A binder at this site on an integrase family protein from Gammaproteobacteria had to fit two kinds of surface: loops whose glycines leave the backbone exposed, and helices that mix aliphatic side chains with polar and charged ones. All structures and binding outcomes here were computed, and none has been checked by experiment.

Target sequence: MAKSAYPTGVENHGGTLRIWFIYKGSRVRESLGVPDTPKNRKVAGELRASVCFSIKTGSFNYAAQFPDSPNLKRFGMESKEITVLELAE

Starting nanobody (VHH), numbered sequentially along the chain: EVQLVESGGGLVQPGRSLTLSCAASGFTVSDNVVGWYRQAPGKQRELVATIDDEETAYIDSVRGRFTISRDNAKNSIYLQMNSLRPEDTALYYCARIEFSLSLPGFVFYWGQGTQVTVSS

Here is the predicted structure of the unmutated complex.
Amino acid sequence: MAKSAYPTGVENHGGTLRIWFIYKGSRVRESLGVPDTPKNRKVAGELRASVCFSIKTGSFNYAAQFPDSPNLKRFGMESKEITVLELAE
Amino acid sequence: EVQLVESGGGLVQPGRSLTLSCAASGFTVSDNVVGWYRQAPGKQRELVATIDDEETAYIDSVRGRFTISRDNAKNSIYLQMNSLRPEDTALYYCARIEFSLSLPGFVFYWGQGTQVTVSS
């Protein structure tokens, strides 16, 4: 099917996939570091949906999900320690 | 325990070629998505190439110049780099990439890196 091959919020940037979503009223982008393939697009879409759901429900842990993101500084979330309890929720 | 050990980096002149090697242990390269990444000074680590089953993928800036391959008997992957340019200067990492079921998305296992410097 030649229609858009990208799930909502998934885009190609320079040959790699990244996602965008709304966090605390702002559009943010996170590079996923993987090539643009149909399999990776599907996984990226699932990741984006999971992130958006977690933000909506108040359970999103930005530093756990994107520990190397430059956006951590932007939101005052310097990476420190991630416990098993935080990941299990 | 997953381990990835890169080798083959060095100082080369522009236009020359270099082959990087990565010896993997703790997993079978043919059963996994594996690849090469690089980090230039002052930049974030970026994808270079991956191999997944029989499919290879490259970023635009290296397509036609770099070739990823694997040797299943040696459980190793390689990056043949031709027509090297100064902008290819970086610390090159071998990586295993997998989908995480507990935190949906991509999980990376990295080696220590091998330095490639392209300079006159």

In the starting model, the binder's framework Tyr37 hydrogen-bonded to the backbone of target Gly33. Binder Leu47, with Thr50 and Ala57 of CDR2, gathered around target Pro35, while Asp52 formed a salt bridge with target Lys39. From CDR3, Phe99, Pro104, Phe106 and Phe108 covered a patch that included target Leu32, Val34, Val43 and Ser50.

The variant with A57Y in CDR2 and F106W in CDR3, modelled with the target, was seemingly a stronger binder than the start. Tyr57 kept alanine's contact with target Pro35, reached Asp36 and hydrogen-bonded to the Gly15 backbone. Trp106 covered target Leu32, Val34, Asn40 and Val43, as phenylalanine had, and extended to Ala44 and Leu47. Both larger side chains plausibly buried more surface, though their shares could not be separated. This variant became the running best.

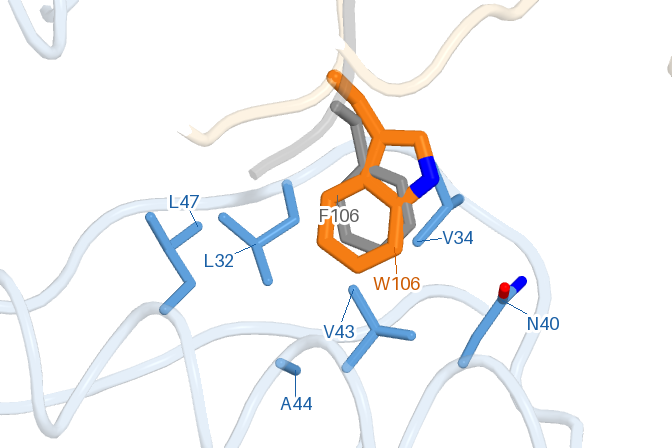
F106W, with the old side chain in gray, the new one in orange, and target Leu32, Val34, Asn40, Val43, Ala44 and Leu47 in blue. The close-ups each come from a single predicted structure, whose polar contacts are dashed; a bond that most other predictions lack is treated as absent in the text.

Y57F with L103W was expected to weaken binding, so the running best stood. Lacking the hydroxyl, Phe57 lost the hydrogen bond to target Gly15, along with the Asp36 contact. In CDR3, Trp103 hydrogen-bonded to target Gln65 but gave up leucine's contact with Ala64, and the backbone bond from binder Pro104 to Gln65 disappeared. These losses may have outweighed the new contacts.

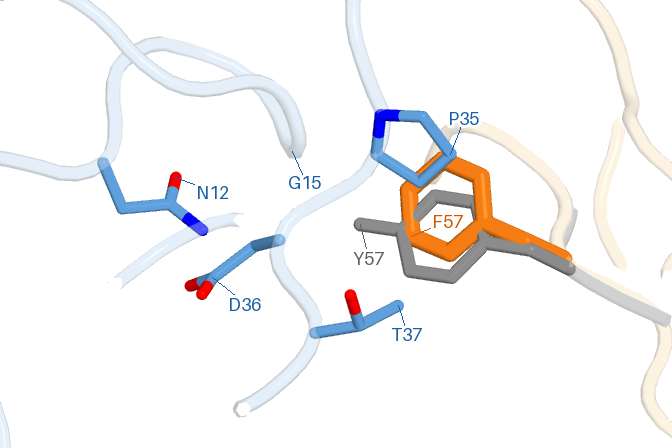
Y57F beside target Gly15, Pro35 and Asp36.

The L103R and F108Q variant was compared with the running best, and its predicted binding was far worse. Leu103 had rested against target Ala64 and Gln65, and Phe108 against Gly33. With polar side chains at both CDR3 positions, the binder could not be placed reliably, so lost nonpolar packing was only a possible explanation.

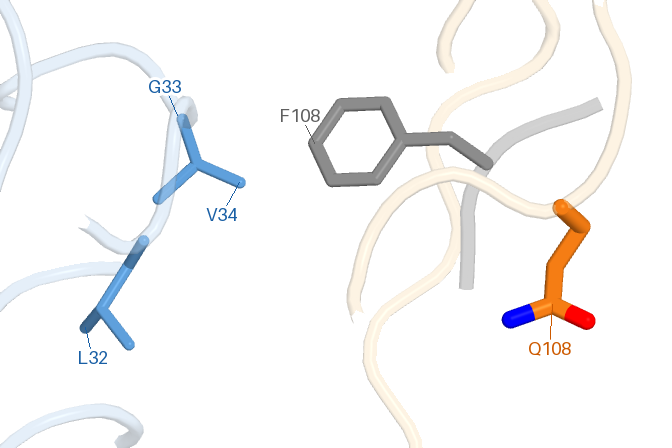
F108Q near target Leu32, Gly33 and Val34, with the variant laid onto the earlier design's pose.

Modelled in the complex, the L103Y and G105F variant appeared to be a weaker binder. Tyr103 exchanged target Ala64 for Leu47 and hydrogen-bonded to Gln65. Phe105 lay across target Val43, Glu46 and Leu47, where glycine had only grazed the surface. Binder Pro104 again lost its bond to Gln65, suggesting that the added bulk had shifted CDR3.

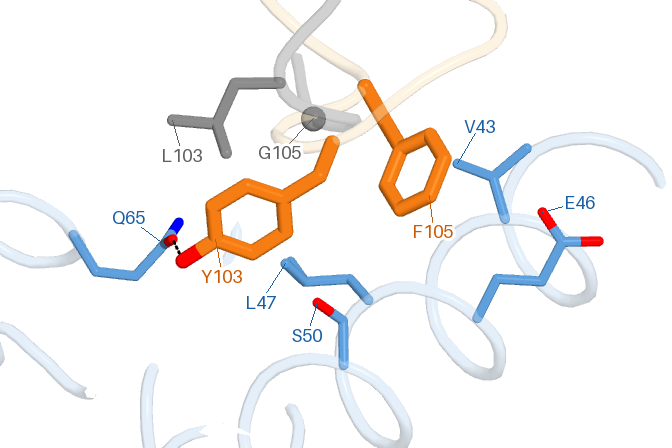
L103Y and G105F near target Val43, Glu46, Leu47 and Gln65, with the old binder laid onto the new pose.

Y57Q with W106L was predicted to weaken binding greatly. No dependable arrangement of the complex emerged. The pair removed one aromatic ring from target Pro35 and another from the patch around Val34 and Val43, and the smaller replacements presumably could not cover those surfaces.

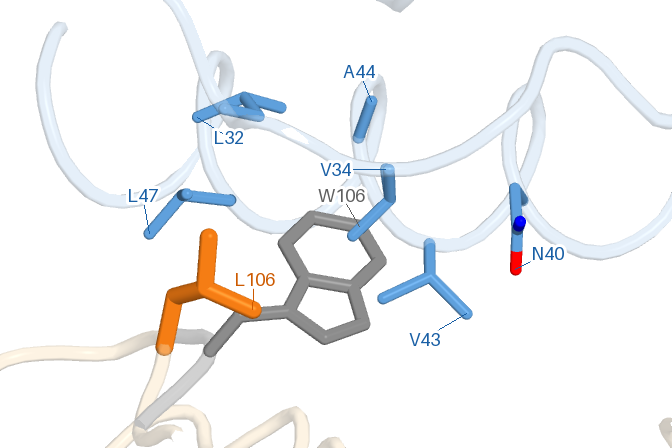
W106L among target Leu32, Val34, Val43 and Leu47.

Against the running best, the computed binding of the D52S and Y57L variant was worse. Asp52 had by now only brushed target Lys39, and Ser52 made no lasting contact. Leu57 stayed on target Pro35 but lost Asp36 and the Gly15 hydrogen bond. CDR2 thus gave up both a complementary charge and a ring, either of which could have mattered.

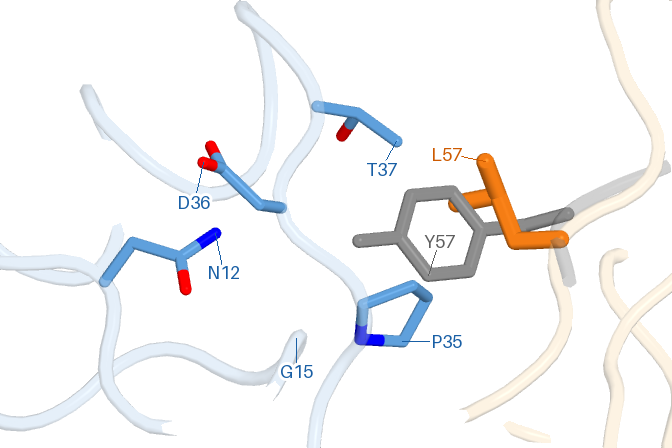
Y57L beside target Gly15, Pro35 and Asp36.

The W106F and F108R variant was modelled as a far weaker binder, and its position on the target was uncertain. Phe106 had been compatible with a defined complex in the starting design, which cast suspicion on Arg108. A charged side chain may be a poor substitute for a ring lying over target Gly33.

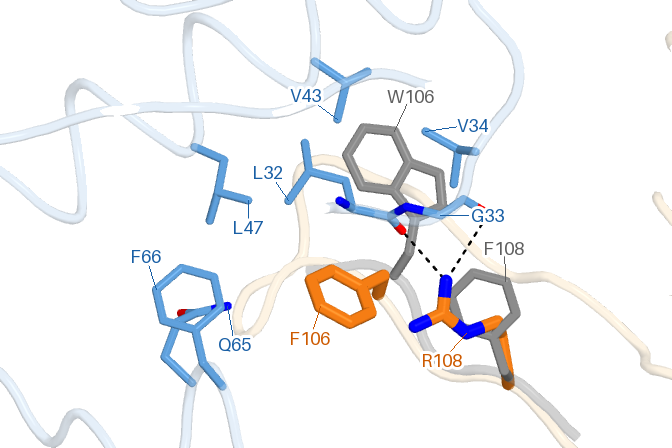
W106F and F108R with target Leu32, Gly33, Val34, Val43 and Leu47.

Y57E with G105L was expected to reduce affinity. Glu57 touched target Pro35 and Thr37 but lost tyrosine's bond to Gly15 and its packing against Asp36, whose charge may have repelled it. Leu105 reached target Val43 and Leu47, while binder Leu103 and Phe108 lost their respective contacts with Ala64 and Gly33.

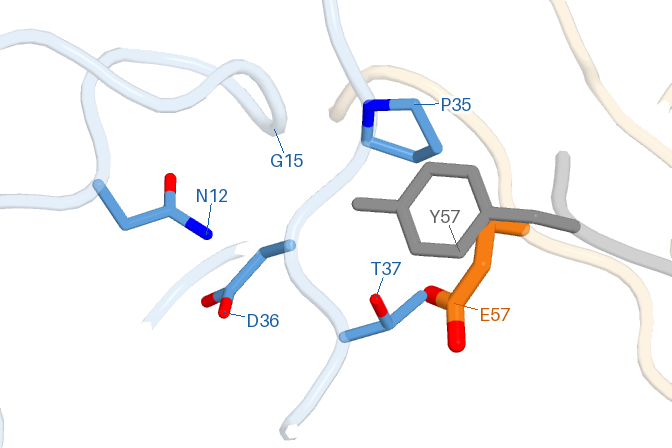
Y57E near target Pro35, Asp36 and Thr37.

When the Y57Q and F108T variant was set against the running best, its predicted binding was much poorer. There was no trustworthy complex from which to read new contacts. Both original rings had lain along the target loop from Gly33 to Asp36, and smaller polar groups probably covered it less well.

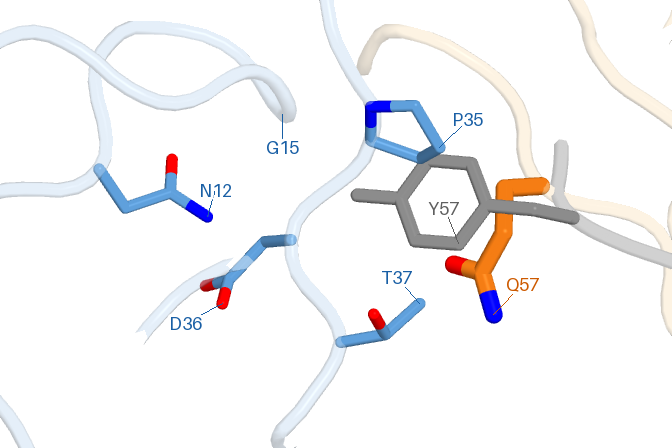
Y57Q beside target Gly15, Pro35 and Asp36.

In the model, the P104L and W106F variant seemed a weaker binder. Leu104 only skimmed target Leu47 and Ser50 and lacked proline's backbone hydrogen bond to Gln65. Phe106 held the core of the tryptophan's patch but fell short of target Ala44 and Leu47. Both changes may have loosened CDR3.

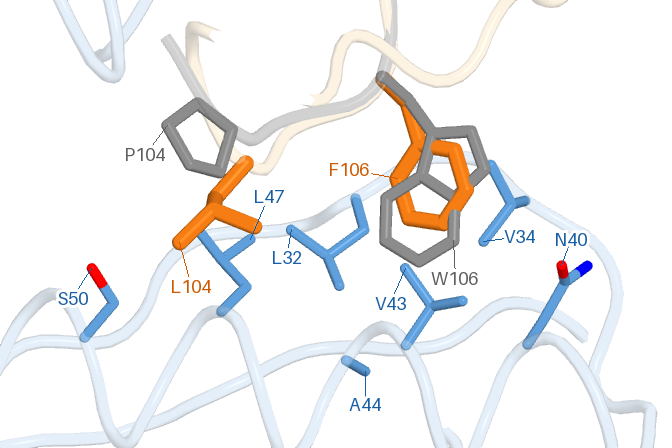
W106F and P104L with target Val34, Val43, Ala44, Leu47 and Ser50.

L103W with W106M was expected to weaken binding severely, and the binder found no reliable placement. Methionine is hydrophobic but narrow and flexible, so it probably could not replace an indole spanning the patch from target Leu32 to Leu47. A tryptophan at binder position 103 did not make up for it.

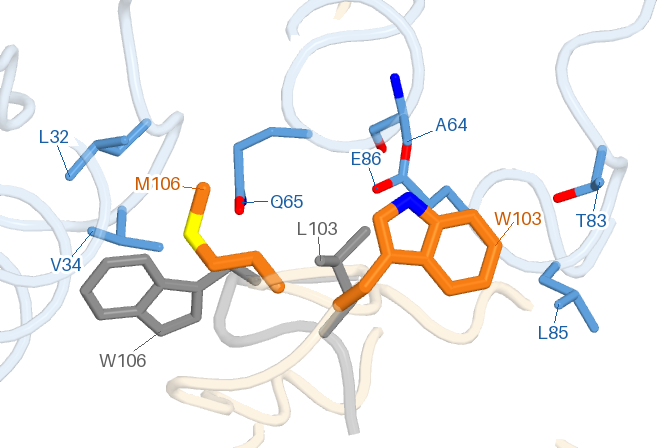
W106M and L103W with target Leu32, Val34, Ala64 and Gln65.

The F99E and G105E variant was judged about equal to the running best in predicted binding. Glu99 kept phenylalanine's contact with target Val43 and added a salt bridge to Lys39, whereas Glu105, like glycine, hardly engaged. Other CDR3 contacts with target Gly33, Ala64 and Gln65 were lost as new ones formed outside that loop. Gains and losses apparently cancelled, and neither substitution was kept.

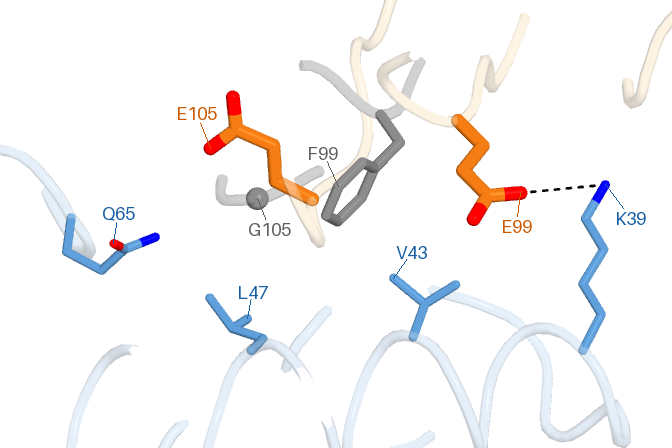
F99E and G105E near target Lys39, Val43, Leu47 and Gln65.

The Y57F and P104F variant, modelled with the target, was seemingly a stronger binder. Phe104 preserved the backbone bond to target Gln65 and laid its ring against Glu46, Leu47 and Ser50 on the helix. Phe57 retained only target Pro35, so the added helix coverage was the likelier source of the gain, although it was not tested alone. Both substitutions joined Trp106 in the new running best.

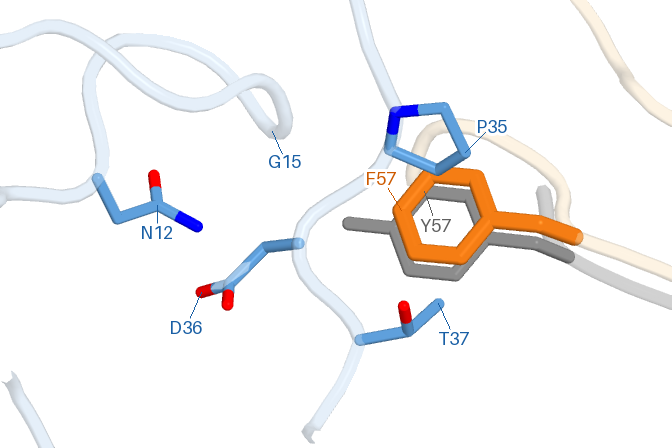
Y57F with target Gly15, Pro35 and Asp36.

F57Y with F108Q was predicted to weaken binding sharply. Tyr57 recovered target Asp36 and the Gly15 hydrogen bond, while Gln108 traded packing over target Gly33 for a bond to the Leu32 backbone. Because Tyr57 had served in the previous running best, loss of the Phe108 ring was the more probable cause, despite the added hydrogen bonds.

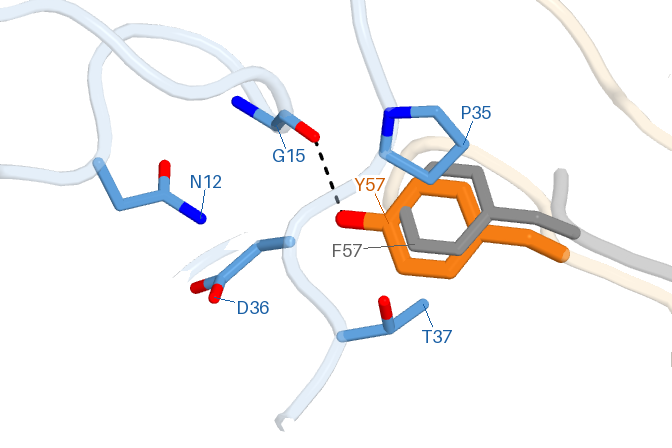
F57Y beside target Gly15, Pro35 and Asp36.

Compared with the running best, the F104L and W106F variant had far worse computed binding. Leu104 lost the bond to target Gln65 and kept only glancing contact with the helix, and Phe106 no longer reached target Ala44 or Leu47. Both larger rings had pressed against target Leu47, so shrinking them together probably left it poorly covered.

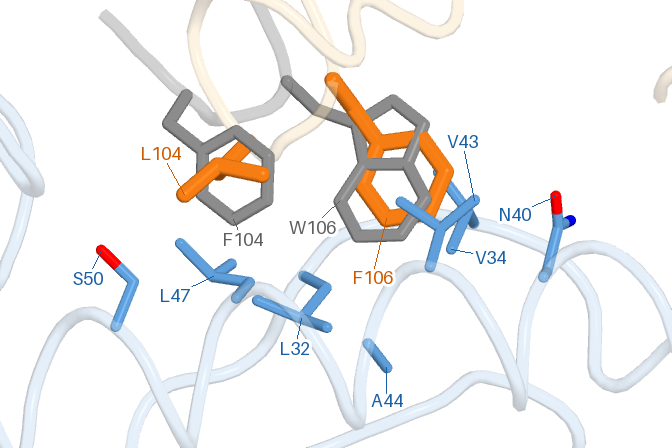
W106F and F104L with target Val34, Val43, Ala44, Leu47 and Ser50.

The I59L and W106L variant came out of modelling as a much weaker binder, without a credible bound structure. Ile59 in CDR2 had made only marginal contact with target Gly14, whereas Trp106 had covered a broad patch. Replacing that indole with a short, branched side chain was the more plausible problem.

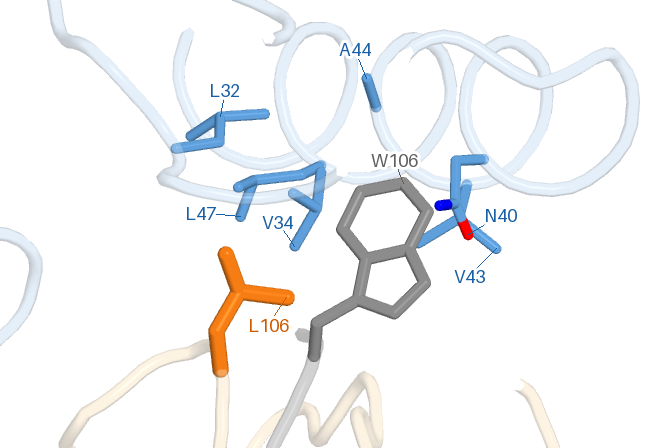
W106L near target Leu32, Val34, Asn40 and Val43.

F57R with W106M was expected to impair binding heavily. The complex was again too uncertain to interpret. A charged group replaced the ring on target Pro35, and a flexible chain replaced the indole on Val34 and Val43, so two nonpolar contacts may have failed together.

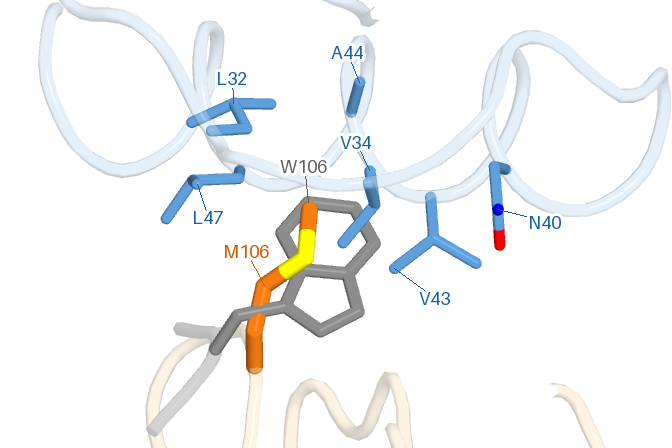
W106M among target Leu32, Val34, Val43 and Leu47.

The E55L and F104K variant was weighed against the running best, and its predicted binding was far worse. Position 55 in CDR2 made no consistent contact with either side chain. Lys104 kept target Ser50 but lost Glu46, Leu47 and the Gln65 bond, and binder Trp106 also slipped off Leu47. Lysine formed no salt bridge with target Glu46 and apparently could not replace the ring's packing.

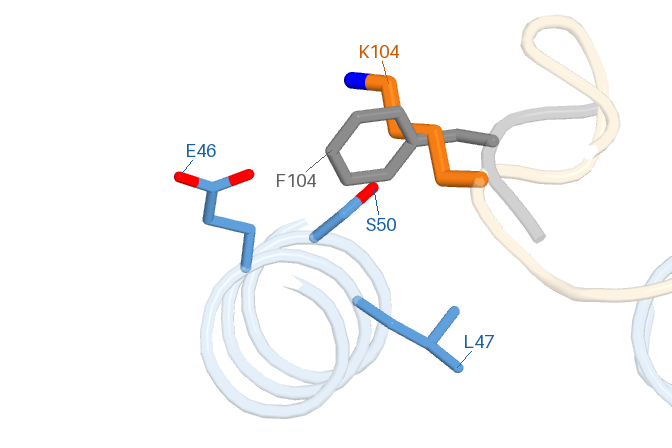
F104K beside target Glu46, Leu47 and Ser50.

The D52E and G105R variant, modelled in the complex, was seemingly a far stronger binder. Glu52, one methylene longer than aspartate, turned a faint contact with target Lys39 into a salt bridge. Where glycine had offered little, Arg105 hydrogen-bonded to the backbone of target Ala64 and lay along Gln65 and Pro67. Extra reach plausibly helped at both positions, though neither substitution was tested alone. Both were kept.

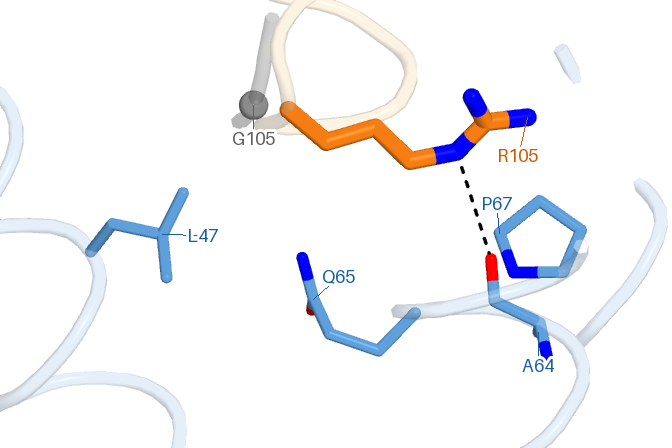
G105R with target Leu47, Ala64, Gln65 and Pro67.

That variant was the best overall and was predicted to bind far better than the start, with a confidently modelled interface. Its net substitutions were D52E, A57F, P104F, G105R and F106W.

Final sequence: EVQLVESGGGLVQPGRSLTLSCAASGFTVSDNVVGWYRQAPGKQRELVATIEDEETFYIDSVRGRFTISRDNAKNSIYLQMNSLRPEDTALYYCARIEFSLSLFRWVFYWGQGTQVTVSS

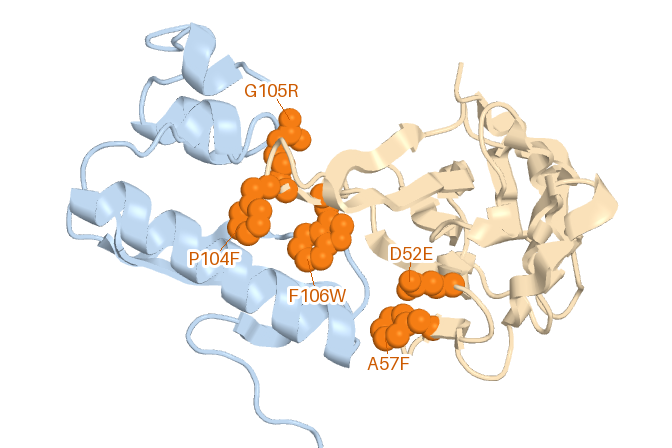
The whole final complex, with the target in pale blue, the binder in pale orange and the side chains that differ from the start as orange spheres.

The predictions favored a binder with three aromatic side chains in CDR3: Trp106 across the patch formed by target Leu32, Val34 and the adjoining helix, Phe104 on target Glu46, Leu47 and Ser50, and Phe108 over target Gly33. In CDR2, either phenylalanine or tyrosine served at position 57, joining binder Leu47 and Thr50 around target Pro35. Binder Tyr37 kept its bond to the Gly33 backbone, and Phe99 its contact with target Val43. Around this core, the models favored the pairing of two long charged side chains with specific partners, Glu52 for target Lys39 and Arg105 for the backbone of target Ala64.

The predictions disfavored every variant that shrank binder Trp106, put a polar residue at 108, placed leucine or lysine at 104, removed the ring at 57 or replaced Leu103. Variants with bulky hydrophobic residues at 105 also fared worse. Since substitutions always came in pairs, these preferences were inferences, firmest where they recurred with different partners. Extra hydrogen bonds or contacts did not rescue predicted binding when the aromatic core had been cut back.